# Tuning a nanobody against a carrier domain

The target was a carrier domain-containing protein from Actinomycetaceae, possibly just one domain of it.

Target sequence: MGISIAEMLGYDLSDEQPEESSSESVSENSDADEVEAAVVSALLDESMVEAQDFRSDMSLVDDFDLDEIGLYAVIAAVEQDLKISLKDGDVAQLQTLEDLVALARETRS

Starting nanobody, numbered sequentially along the chain: QLQLVESGGGLVQAGGSMRLSCAASRNIAPYLFGWHRQAPGKQRELVAKIDLKRADYADSVKGRFTISRDNTKNTVYLQMNSLKVEDTAVYYCAASGVLYGDEYWGQGTQVTVSS

Structure prediction before any mutation:
Amino acid sequence: MGISIAEMLGYDLSDEQPEESSSESVSENSDADEVEAAVVSALLDESMVEAQDFRSDMSLVDDFDLDEIGLYAVIAAVEQDLKISLKDGDVAQLQTLEDLVALARETRS
Amino acid sequence: QLQLVESGGGLVQAGGSMRLSCAASRNIAPYLFGWHRQAPGKQRELVAKIDLKRADYADSVKGRFTISRDNTKNTVYLQMNSLKVEDTAVYYCAASGVLYGDEYWGQGTQVTVSS
Repeated sequence: MGISIAEMLGYDLSDEQPEESSSESVSENSDADEVEAAVVSALLDESMVEAQDFRSDMSLVDDFDLDEIGLYAVIAAVEQDLKISLKDGDVAQLQTLEDLVALARETRS
Repeated sequence: QLQLVESGGGLVQAGGSMRLSCAASRNIAPYLFGWHRQAPGKQRELVAKIDLKRADYADSVKGRFTISRDNTKNTVYLQMNSLKVEDTAVYYCAASGVLYGDEYWGQGTQVTVSS
């Protein structure tokens, strides 16, 4: 018993992402994946939110329930993982998960 | 686009063990993973899932199957022990992006458990 030849030969048989407001293609840039991984990992370590409940527009303070200490712990973890330094002024303006991802991407560039 | 390739399937006797691998084309750290299976004439069902740290299993495989991930090798595994004839199915690796919910599926690998 084996899978069909078409399934064996199809290199991209994963479900196509449905038409949504989010991008239908994940960034092909491996640097972007690394930034997302660092941010998500840091938030998993510092909050009680489960990975399956994460959304890019979630508020760092309100949705992840981070106080000042928790936020700086997240920032420090991201800085260590990515070997970058985030400016205090930029950190002060962060509101959402995607803001932190975007800031980290810009800083690595 | 994240591409997933399963391997490790084949024929095994009941009571035996088998390990499936799911190799990803890029960094897997920001993805949740699941193994699904589809037996002939049946609907595809979730067998095991793993986020960055925690795993969860269908009742029918608890204690027998173990999902794991190795981020350094960009690979997710399904260790299947004490296999039963009813475990016969095509097994699919699936990934879901944590930030945007984008989903990806592999081609599947056949697992056949003979009595």

All structures and binding outcomes here are computational predictions, and none has been measured.

## Trial 1: D102N

The swap D102N in the binder's CDR3 had a negative predicted effect. It removed a charge with little change in shape, but neither version had a reliable placement on the target, so contacts could not explain the result. The starting design remained the template, the best design so far.

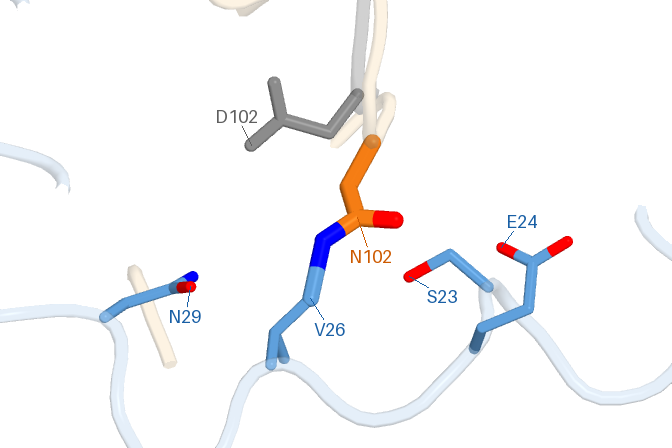
D102N near target S23, E24, V26 and N29, with the old binder laid onto the new pose, the old side chain gray, the new one orange and target residues blue. The close-ups each come from a single predicted structure, whose polar contacts are dashed; the text counts only contacts that most of the models share.

## Trial 2: L52V

With L52V in CDR2, predicted affinity stayed about the same. The shorter valine rested against target L44, whereas the leucine version had no dependable pose. That hydrophobic contact brought no clear advantage, and the template kept leucine.

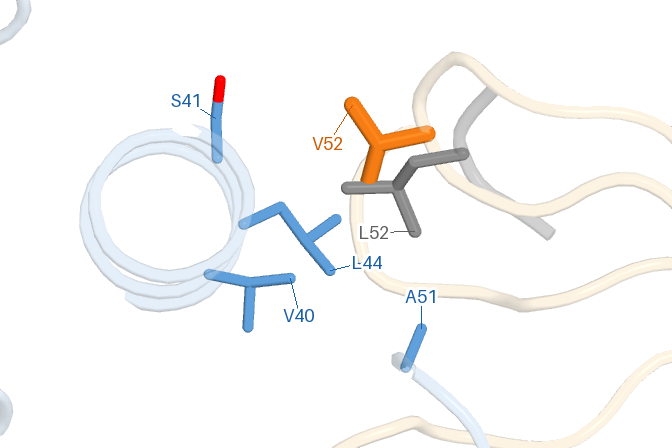
L52V beside target V40, S41, L44 and A51.

## Trial 3: Y100R

Y100R in CDR3 made little difference to the calculation and was left behind. A positive charge might seem a natural match for this acidic target, but the binder's position was as uncertain with arginine as with tyrosine.

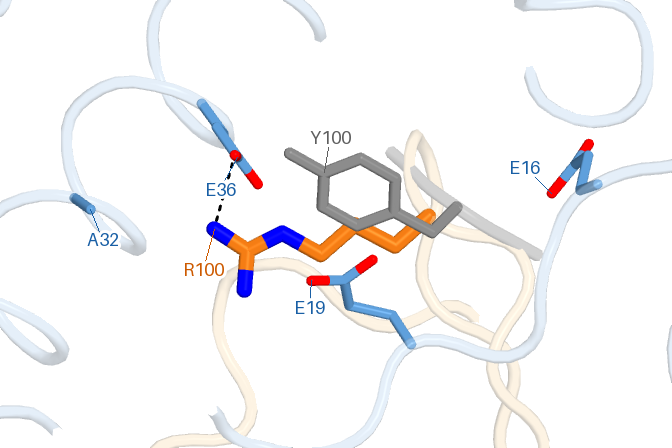
Y100R near target E16, E19, A32 and E36, with the old binder overlaid on the new pose.

## Trial 4: L99I

The swap L99I in CDR3 improved the modelled interface and entered the template. The previously unsettled binder now had a defined pose, with I99 nestled against target E36, V40, S56 and L97 and its backbone hydrogen-bonded to that of S56. Isoleucine is the same size as leucine but branches closer to the backbone, so shape probably made the difference.

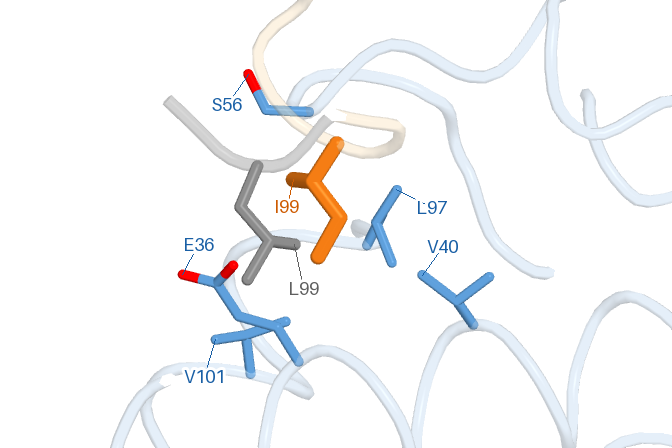
L99I among target E36, V40, S56, L97 and V101.

## Trial 5: V98F

With V98F, next door in CDR3, predicted affinity fell sharply. Valine had sat on a hydrophobic patch formed by target V40, A51 and F54, while phenylalanine left the binder without a convincing pose. The ring may have fitted poorly in this arrangement, and valine stayed.

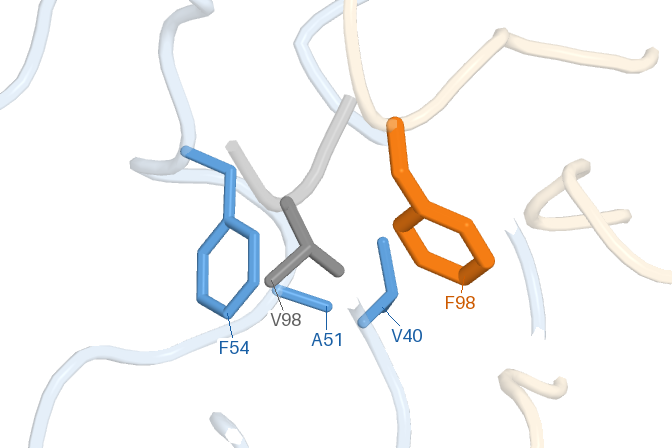
V98F beside target V40, A51 and F54.

## Trial 6: P30W/V98W

Pairing swaps in CDR1 and CDR3, P30W/V98W left predicted binding roughly level. The pose shifted, and binder position 30 moved from target E36 and A37 to A32, D33 and E34. Binder W98 kept target V40 and A51 but lost F54, and binder I99 lost target V40.

Elsewhere, binder R26 and Y31 reached target A32, while binder D51 met target A51 and escaped the like charge of target E50. Gains and losses may have cancelled, so a large ring at 98 was tolerable in this combination. The template was unchanged.

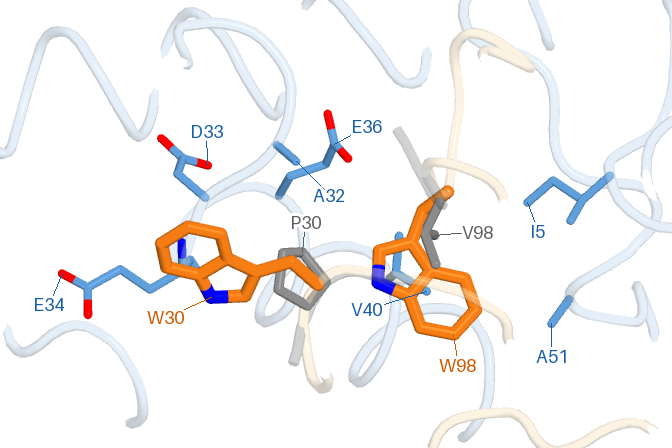
P30W/V98W near target A32, D33, E34, E36, V40 and A51, with the old binder overlaid on the new pose.

## Trial 7: R26H/P30Y

The CDR1 pair R26H/P30Y was disfavored by the calculation and dropped. Binder R26 had grazed target S25, N29 and D33, and binder P30 had leaned on target E36 and A37. Afterwards, no reliable pose remained. Losing either arginine's charge or proline's rigidity could have mattered, but the two were not tested separately.

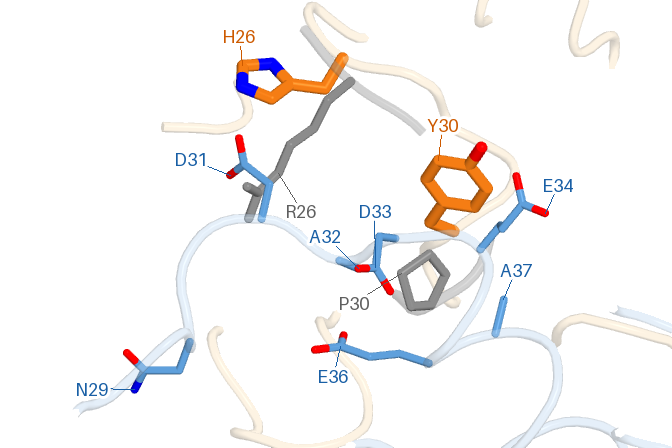
R26H/P30Y near target N29, D33, E36 and A37.

## Trial 8: S96R/V98I

The CDR3 pair S96R/V98I was expected to help, and both swaps joined the template. Serine had made no consistent contact, whereas in the shifted pose arginine brushed target A51 and Q52. Isoleucine covered the same target V40, A51 and F54 as valine. Fuller packing and added positive charge are both plausible reasons, though neither swap can take the credit alone.

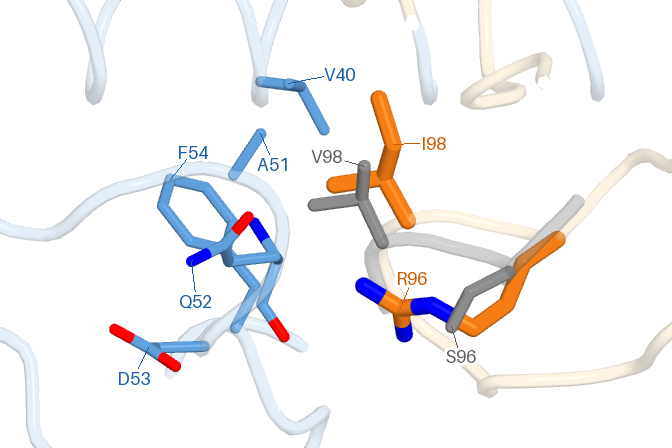
S96R/V98I beside target V40, A51, Q52, D53 and F54.

## Trial 9: R54K

R54K in CDR2 had an essentially neutral predicted effect. Arginine had formed a salt bridge with target E50, while lysine found no steady partner. The pose moved and binder R26 settled against target D33, perhaps making up for the loss. The template retained arginine.

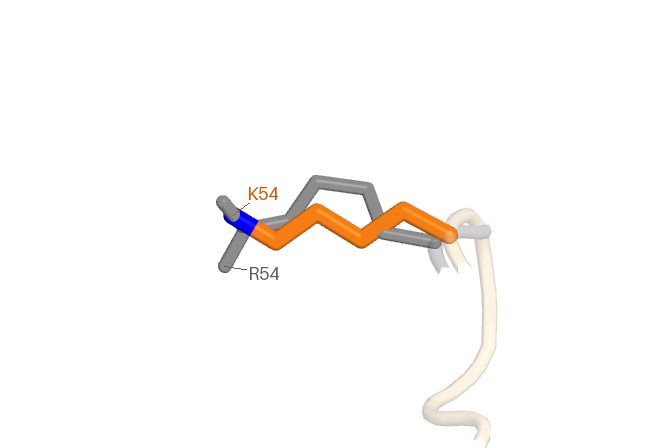
R54K with the old binder overlaid on the new pose and no target residue close enough to draw.

## Trial 10: L32W

After L32W in CDR1, the modelled interface deteriorated. Leucine had touched target A51 and Q52, but tryptophan kept only Q52 as the pose shifted, although binder D51 gained contact with target A51. The rigid ring may have suited this spot less well than leucine, which stayed.

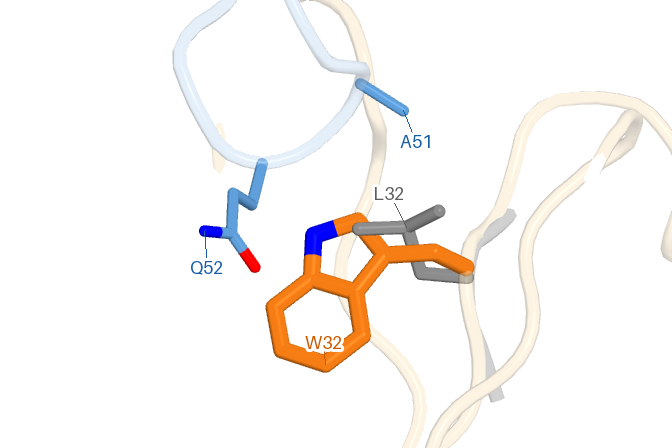
L32W beside target A51 and Q52.

## Trial 11: I99Y

The CDR3 swap I99Y was expected to hurt badly and was discarded. Isoleucine's packing against target E36, V40, S56 and L97, along with its backbone hydrogen bond, gave way to an uncertain pose. This site probably could not accommodate a long, flat ring with a polar tip.

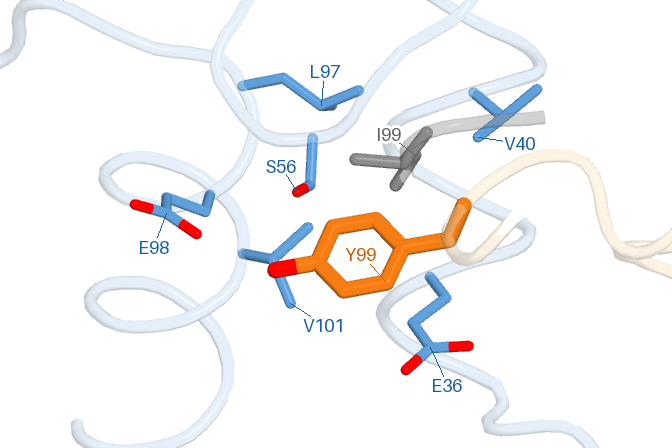
I99Y among target E36, V40, S56, L97, E98 and V101.

## Trial 12: R96L

For R96L in CDR3, the predicted effect was strongly negative. Arginine had lightly touched target A51 and Q52, whereas leucine lay against target Y11 and L13 in an altered pose. Binder L32, L46 and K49 also picked up contacts near the target's N-terminus. The hydrophobic replacement may have encouraged a less favorable arrangement, and the template kept arginine.

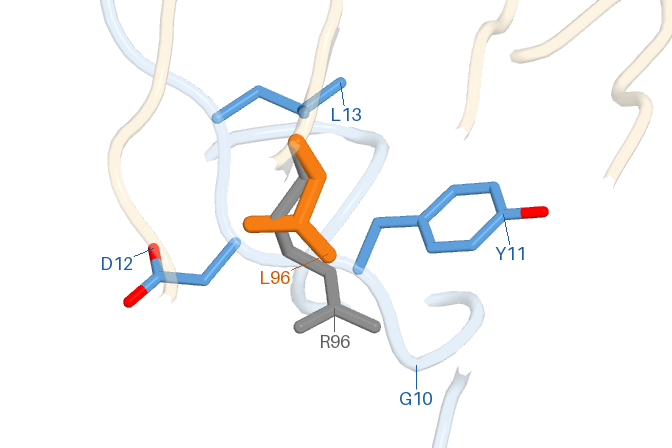
R96L near target G10, Y11, D12 and L13, with the old binder overlaid on the new pose.

## Trial 13: G97D

With G97D in CDR3, predicted affinity rose sharply, giving a new template. Glycine had no steady contact, and aspartate sat near the like charge of target E36, so its own contacts did not explain the gain.

The pose shifted, however. Binder K53 gained packing and a hydrogen bond with target S41, and binder D51 met target A51. Meanwhile, binder L32 lost target A51 and binder L52 lost target L44. Replacing a flexible glycine may have steadied the loop in a more useful shape.

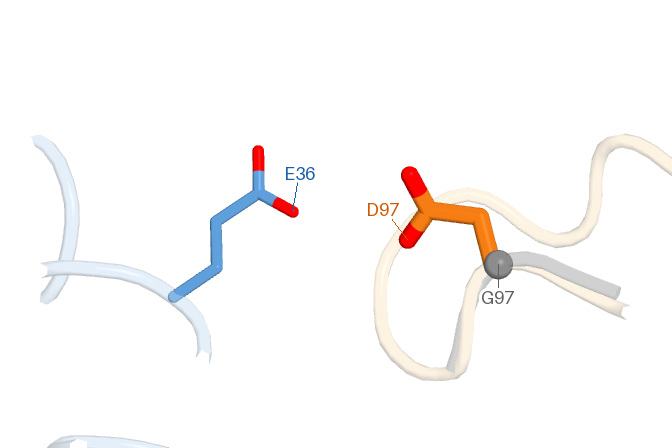
G97D beside target E36.

## Trial 14: I99M

I99M in CDR3 was heavily disfavored by the calculation. Methionine preserved the backbone hydrogen bond with target S56 but traded target V40 for V101. Binder K53 lost target S41 and binder Y100 lost target E36, although binder L52 regained target L44. Together with the leucine and tyrosine results, this suggested that the site preferred the compact, branched shape of isoleucine, which was retained.

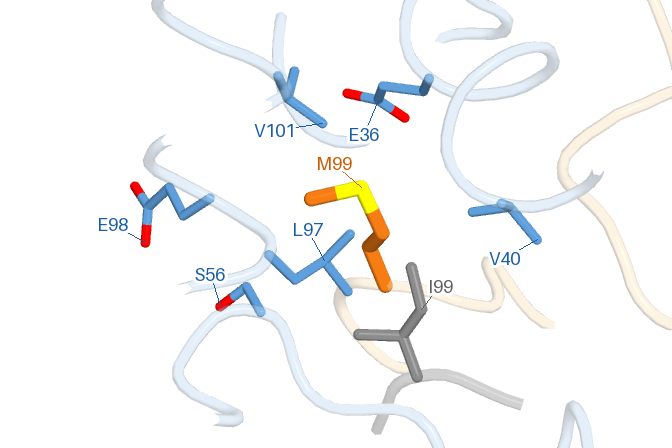
I99M among target E36, V40, S56, L97, E98 and V101.

## Trial 15: A29E

The CDR1 swap A29E had a positive predicted effect and was carried forward. Alanine had only skimmed target A37, while glutamate packed against it in an adjusted pose. No salt bridge appeared for the new side chain, so its longer reach is a likelier explanation than its charge.

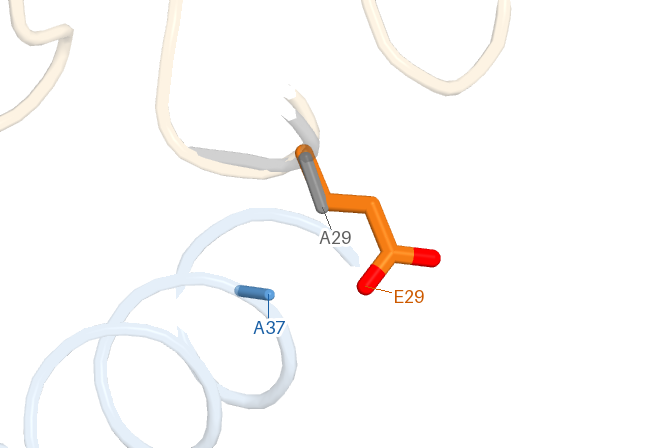
A29E beside target A37, with the old binder overlaid on the new pose.

## Trial 16: L32F

With L32F in CDR1, the modelled interface deteriorated greatly, and the template kept leucine. Both side chains contacted target Q52, but the pose moved and binder R96 lost the hydrogen bond it had by then formed with the backbone of target F54. As with tryptophan, a ring here seemed to disturb how the binder sat.

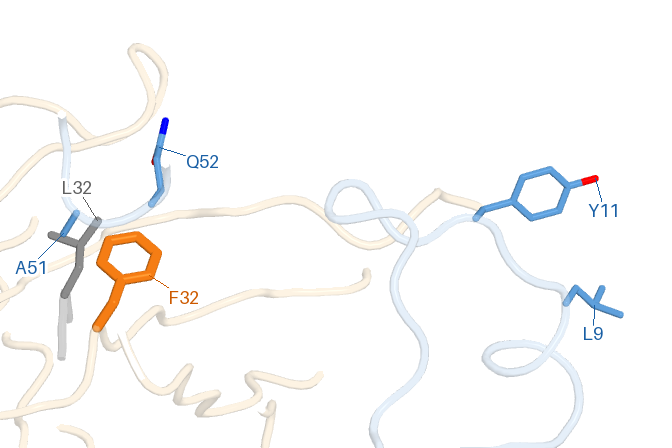
L32F near target L9, Y11, A51 and Q52.

## What this target wants from a binder

The best design combined A29E/S96R/G97D/V98I/L99I. It had a confidently modelled interface and was predicted to bind far better than the start.

Its sequence: QLQLVESGGGLVQAGGSMRLSCAASRNIEPYLFGWHRQAPGKQRELVAKIDLKRADYADSVKGRFTISRDNTKNTVYLQMNSLKVEDTAVYYCAARDIIYGDEYWGQGTQVTVSS

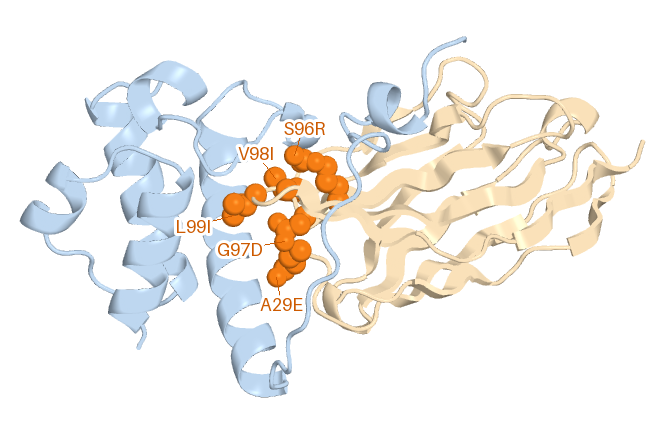
The whole final complex, with the target pale blue, the binder pale orange and side chains that differ from the start as orange spheres.

The predictions favor a CDR3 built around branched hydrophobic side chains. Binder I99 covered target E36, V40, S56 and L97 and paired with the S56 backbone, while binder I98 covered target V40, A51 and F54. Beside them, the calculation preferred arginine to leucine at 96 and aspartate to glycine at 97.

Around this core, the favored design met target acids with positive side chains: binder R26, K53 and R54 formed salt bridges with target D33, D45 and E50, respectively, though the last appeared dispensable. In CDR1, binder E29 and P30 rested on target A37, and binder L32 on target Q52.

The predictions argue against aromatic rings at binder position 32, against phenylalanine as a lone swap at 98, and against leucine, methionine or tyrosine at 99. They also caution against choosing by net charge, since two added acidic residues raised predicted affinity for this acidic target.